A valine on an exposed β-strand of the target, 3-methylmercaptopropionyl-CoA ligase, offers its backbone for hydrogen bonding, and a 92-residue minibinder lays a strand of its own alongside it. All structures and binding outcomes described here are computed predictions, not measurements.

Target sequence: MVVRGGENVYPREIEEYLYRHPAIGMVQVFGVPDDRTGEEIAVWMVLREGREATAEEIIDFCRVQIAHFKIPRYVEFVDDVHMTVTGKVQKFRMREAMAEKLGLSET

Starting binder: EEEEEEEDEEGGEEDGDELTLVSTLRASMSEKRRARRIRRAVRNARKGGARVLIFTVKKDKKAGRILFRKVLKKVRRLRKKYPNLRIKARLV

That valine is target Val75, and it pairs with binder Thr20 and Val22. The binder's first helix lies near target Thr54 and Asp79, while its other strands reach target Lys101 and Leu102. Each mutant is compared with the baseline, the best design so far.

The first mutant, V22Y, replaces a binder valine that pairs with target Val75 and rests against Glu76 and Met98. Carrying V22Y, the binder is predicted to attach far less firmly. No reliable bound arrangement emerges, perhaps because the ring is too bulky to let the strands pair.

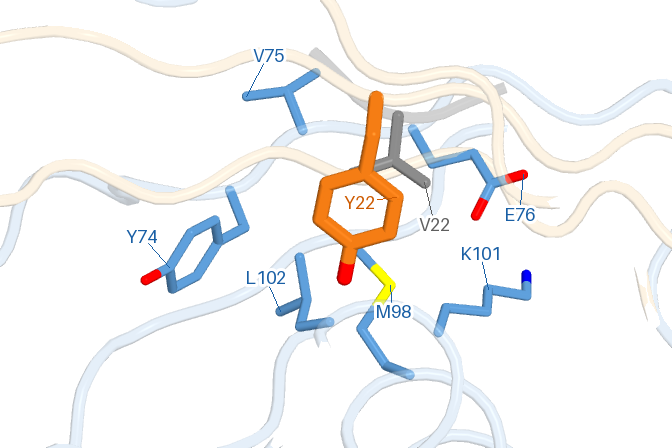
V22Y laid onto the earlier pose, with the old side chain gray, the new one orange, and target residues including Val75, Glu76 and Met98 blue. Here and below, any dashes link polar atoms that lie close in one sampled model; the text counts only contacts that most of the models share.

T20V/A89I changes binder Thr20, which pairs with target Arg73 and Val75 and lies against Tyr74, and binder Ala89, which has no steady target contact. This mutant is predicted to bind more strongly and becomes the baseline. Val20 keeps the same contacts, Ile89 stays off the interface, and binder Arg90 gains packing against target Lys101. Valine may suit the strand and the neighboring aromatic ring better, but Ile89 could also help through the fold.

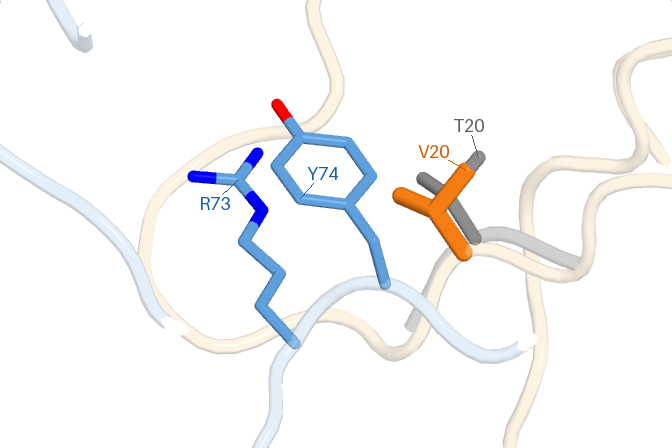
T20V beside target Arg73 and Tyr74.

E14M/R37E alters binder Glu14, which makes a backbone hydrogen bond to target Arg73, and binder Arg37, which forms a salt bridge with target Asp79. If both are introduced, predicted binding stays about the same, and the baseline stands. Met14 only grazes target Arg36 and Arg73, while Glu37 puts a like charge near Asp79. The salt bridge appears dispensable, at least in this combination.

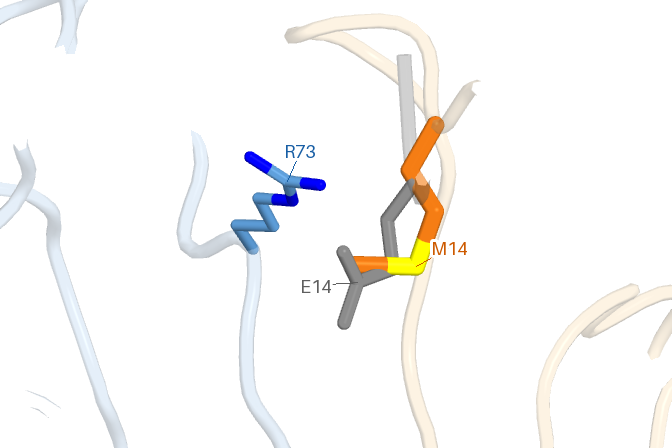
E14M near target Arg73.

A50T changes a binder loop alanine with no consistent target contact. Once it is introduced, the modelled binding becomes tighter, and the mutation is carried forward. Thr50 brushes target Ala55 and Glu56, while binder Asp17 loses its packing against target His68. The new hydroxyl may offer Glu56 a polar partner, though the contact is faint.

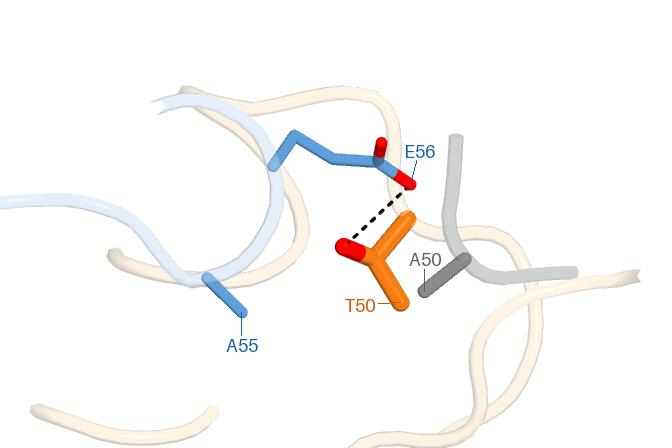
A50T beside target Ala55 and Glu56.

L19T/R90V replaces binder Leu19, nestled among target Ala55, Glu56, Ile59 and Val75, and binder Arg90, which hydrogen-bonds to the backbone of target Lys101 and touches Leu102. Bearing both substitutions, the binder is expected to bind much less strongly. Both shorter side chains merely skim the target, and binder Thr24 loses its packing against Lys101. Lost reach is the likely cause, at either position or both.

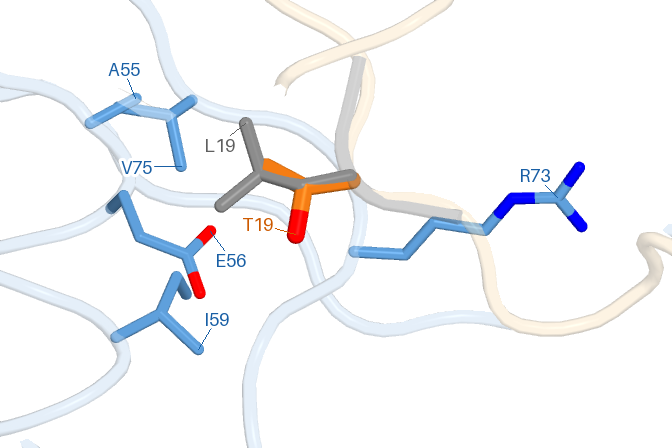
L19T among target Ala55, Glu56, Ile59 and Val75.

N44Y replaces an asparagine in the binder's first helix that hydrogen-bonds to the backbone of target Ala53 and Ala55 and leans on Thr54. The mutation seems to diminish predicted affinity sharply. Tyr44 lies against target Thr54 and Phe77, but the hydrogen bonds disappear, as does binder Thr24's packing against target Lys101. Aromatic contact apparently cannot replace the compact amide's polar fit.

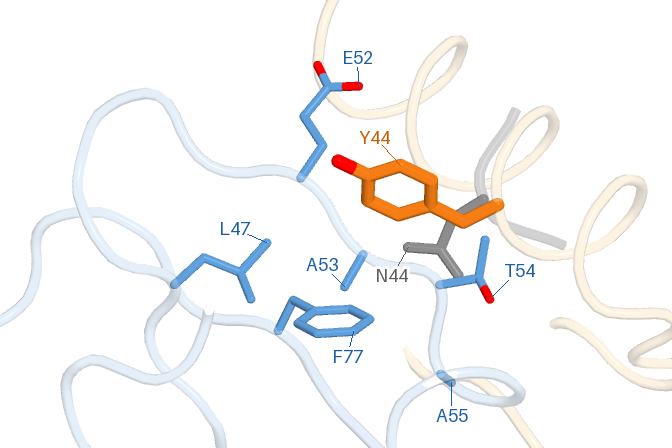
N44Y near target Ala53, Thr54, Ala55 and Phe77.

K47R, a turn further along that helix, changes a lysine resting on target Thr54. Carrying K47R, the binder is predicted to attach with about equal firmness, so the baseline keeps lysine. Arg47 trades the Thr54 contact for a salt bridge with target Glu52, plausibly an even exchange.

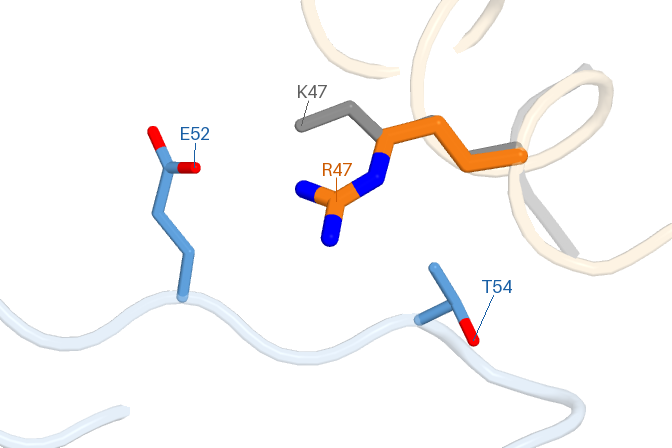
K47R with target Glu52 and Thr54.

R51K changes a binder loop arginine that makes no lasting contact with the target. In the prediction, this mutant binds about as strongly as the baseline, and it is not adopted. Lys51 also finds no partner, and keeping the charge probably leaves little to change.

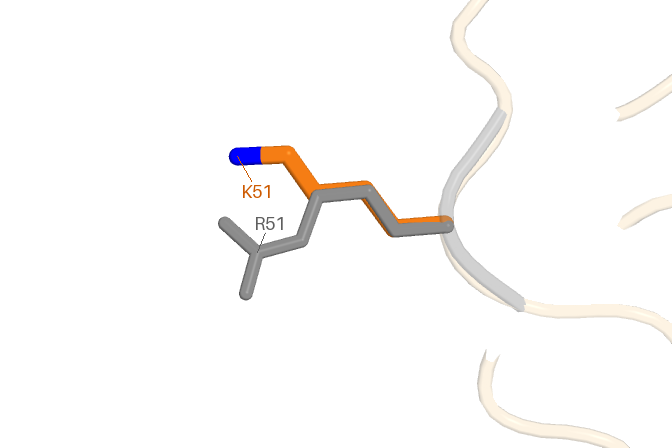
R51K, with no target residue close enough to draw.

N44E returns to the binder asparagine that bonds to the backbone of target Ala53 and Ala55. If it is introduced, binding is expected to weaken greatly. Glu44 still touches target Thr54 and bonds to Ala55, but the Ala53 bond is gone, and binder Lys47 leaves Thr54. An amide both donates and accepts hydrogen bonds, whereas a carboxylate only accepts, so the longer, charged glutamate probably matches this backbone poorly.

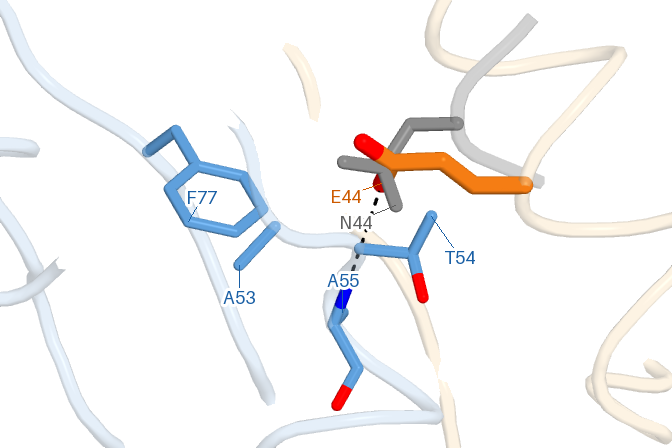
N44E beside target Ala53, Thr54 and Ala55.

V20T/T50A restores two starting residues, replacing binder Val20, against target Tyr74, and binder Thr50, which brushes target Ala55 and Glu56. Once both are introduced, the design becomes a far weaker binder in the prediction. The strand pairing survives and binder Gly49 gains a backbone hydrogen bond to Glu56, but Ala50 makes no steady contact, and binder Leu19 and Lys47 lose packing. One or both of the replaced residues may help seat their neighbors.

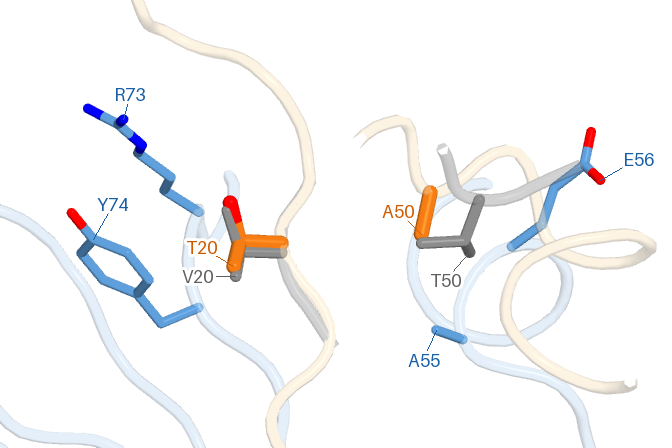
V20T/T50A with target Ala55, Glu56, Arg73 and Tyr74.

G48Y puts a ring on a binder helix glycine that lightly touches target Thr54 and Glu56. Bearing this substitution, the binder is predicted to bind far less strongly. It settles into no dependable position, which suggests that the helix passes too close to the target to admit a large side chain.

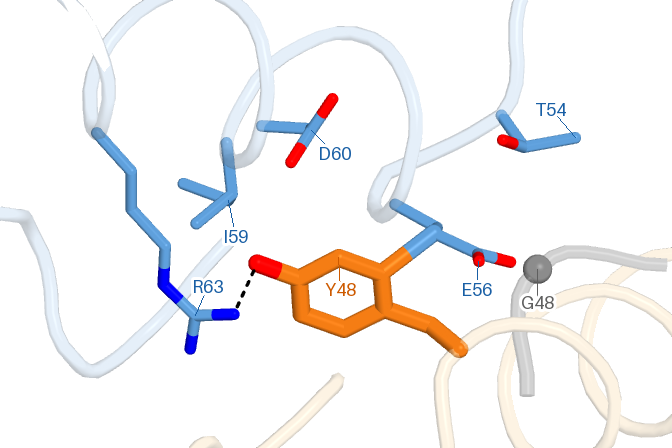
G48Y near target Thr54, Glu56 and Ile59.

R34Q changes an arginine in the binder's first helix that has no steady target partner. The mutation seems to enhance computed affinity, and it joins the baseline. Gln34 has no steady partner either, so the contacts do not explain the gain.

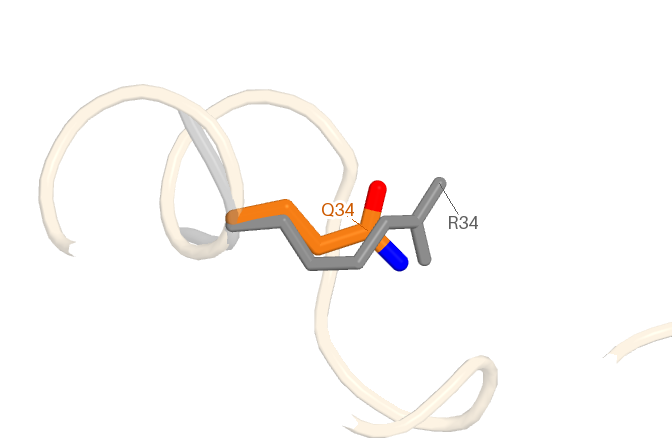
R34Q, with no target residue near enough to show.

D17Y/R90F alters binder Asp17, salt-bridged to target Arg4 and close to Glu40, and binder Arg90, which meets the backbone of target Lys101 and touches Leu102. Carrying both, the binder is expected to attach much less firmly. Tyr17 instead hydrogen-bonds to target Arg63 and touches His68 and Ile71, while Phe90 rests on Lys101 without a hydrogen bond. Binder Gly16, Val22 and Thr24 also lose contacts. The rings seem a poor exchange for the polar interactions, though their separate effects are unknown.

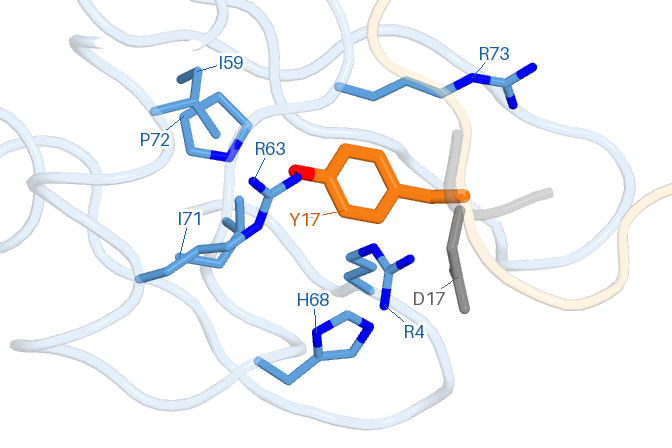
D17Y with target Arg4, Arg63, His68 and Ile71.

G49Y replaces a binder loop glycine that just reaches target Glu56. This mutant is predicted to bind far less strongly than the baseline. Tyr49 lies against target Glu56 and Arg63 and hydrogen-bonds to Asp60, but binder Gly16 and Glu18 lose their bonds to target Arg73, and binder Asp17 its salt bridge to target Arg4. Making room for the ring probably shifts the binder, so a local gain costs contacts elsewhere.

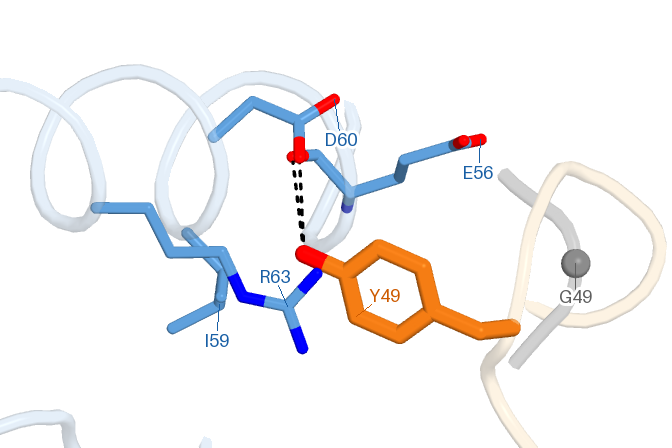
G49Y near target Glu56, Asp60 and Arg63, with the old binder laid onto the new pose.

V22A trims the binder valine that now sits against target Glu76, Met98 and Leu102. If it is introduced, modelled binding weakens severely. As with tyrosine, no trustworthy complex is found. The position appears to need a close fit, which alanine underfills and tyrosine overfills.

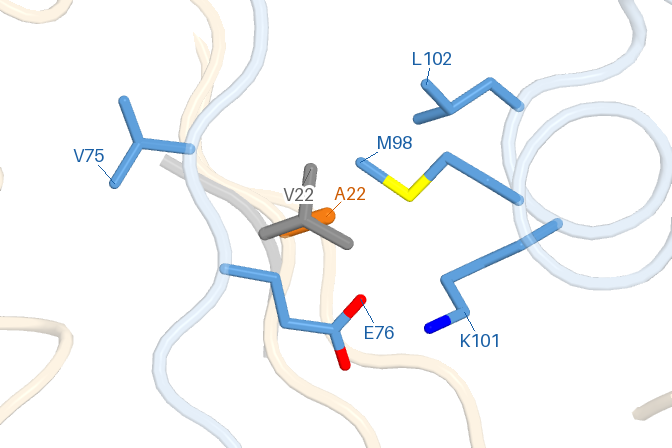
V22A among target Val75, Glu76, Met98 and Leu102.

R37Q/G48N changes binder Arg37, salt-bridged to target Asp79, and binder Gly48, which skims target Thr54 and Glu56. Once both are introduced, the design is expected to become a much weaker binder. Gln37 loses the salt bridge, Asn48 presses on Glu56, and binder Thr50 loses the hydrogen bond it makes to Glu56 in the current baseline. Since E14M/R37E is tolerated and G48Y is not, crowding at position 48 is the likelier cause, though G48N is not tested alone.

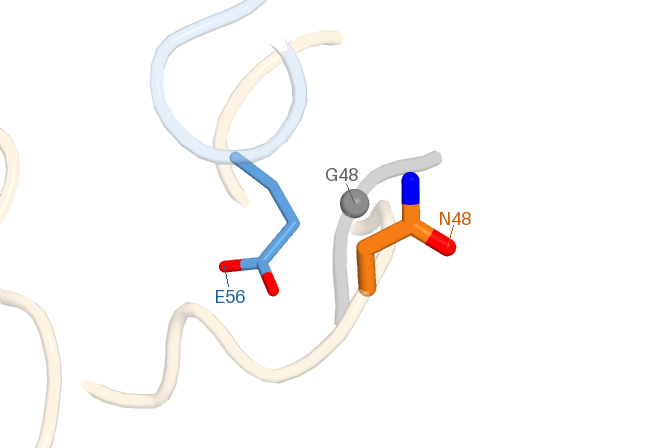
G48N beside target Glu56, with the old binder laid onto the new pose.

N44L puts a nonpolar residue of similar size in place of the binder asparagine bonded to target Ala53 and Ala55. Bearing N44L, the binder is predicted to bind less strongly. Leu44 touches target Glu52, Thr54 and Phe77 without those hydrogen bonds, and binder Thr50 gains a backbone bond to target Glu56. The loss is milder than with tyrosine or glutamate, suggesting that size and charge matter alongside hydrogen bonding.

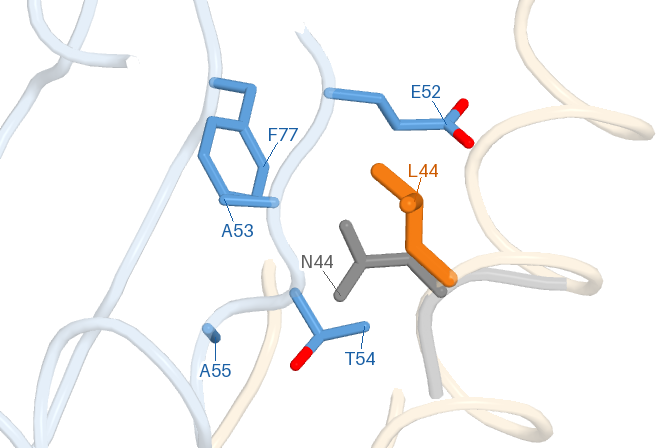
N44L near target Glu52, Thr54 and Phe77.

T50A alone removes the binder threonine that hydrogen-bonds to target Glu56. It seems to diminish predicted affinity greatly. Ala50 has no steady target contact, which supports the inference that this small polar side chain helps hold the loop against the target.

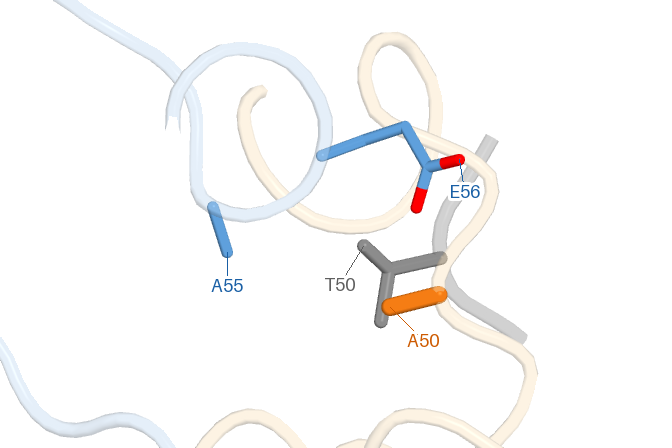
T50A beside target Ala55 and Glu56.

The best design overall carries T20V/R34Q/A50T/A89I. It is predicted to bind far better than the starting binder, with a confidently modelled interface.

Final binder: EEEEEEEDEEGGEEDGDELVLVSTLRASMSEKRQARRIRRAVRNARKGGTRVLIFTVKKDKKAGRILFRKVLKKVRRLRKKYPNLRIKIRLV

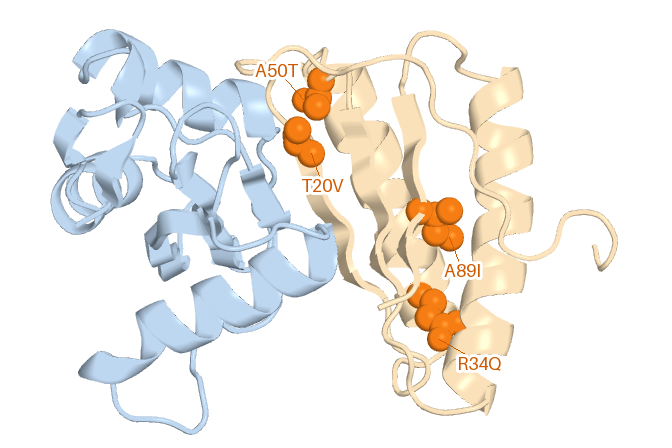
The final complex, with the target pale blue, the binder pale orange and the side chains that differ from the start as orange spheres.

Against this target, the predictions favor a binder strand paired with the backbone of target Arg73 and Val75 and lined with medium-sized hydrophobic side chains. Binder Leu19 meets target Ile59, Val20 meets Tyr74, Leu21 meets Phe77, and Val22 fits closely against Glu76, Met98 and Leu102. Around this core they favor compact polar groups: binder Asn44 for the backbone of target Ala53 and Ala55, and binder Thr50 for target Glu56. Binder Asp17 and Arg90, reaching target Arg4 and Lys101, appear worth keeping, although they, like Leu19 and Val20, are changed only in double mutants. Binder Gln34 and Ile89 are retained without an evident interface role.

The predictions allow conservative exchanges at binder positions 47 and 51, and perhaps more freedom at 14 and 37. They disfavor a much larger or smaller residue at 22, loss of the amide at 44 or the threonine at 50, and bulk in place of Gly48 or Gly49, even when the larger side chain makes new contacts of its own.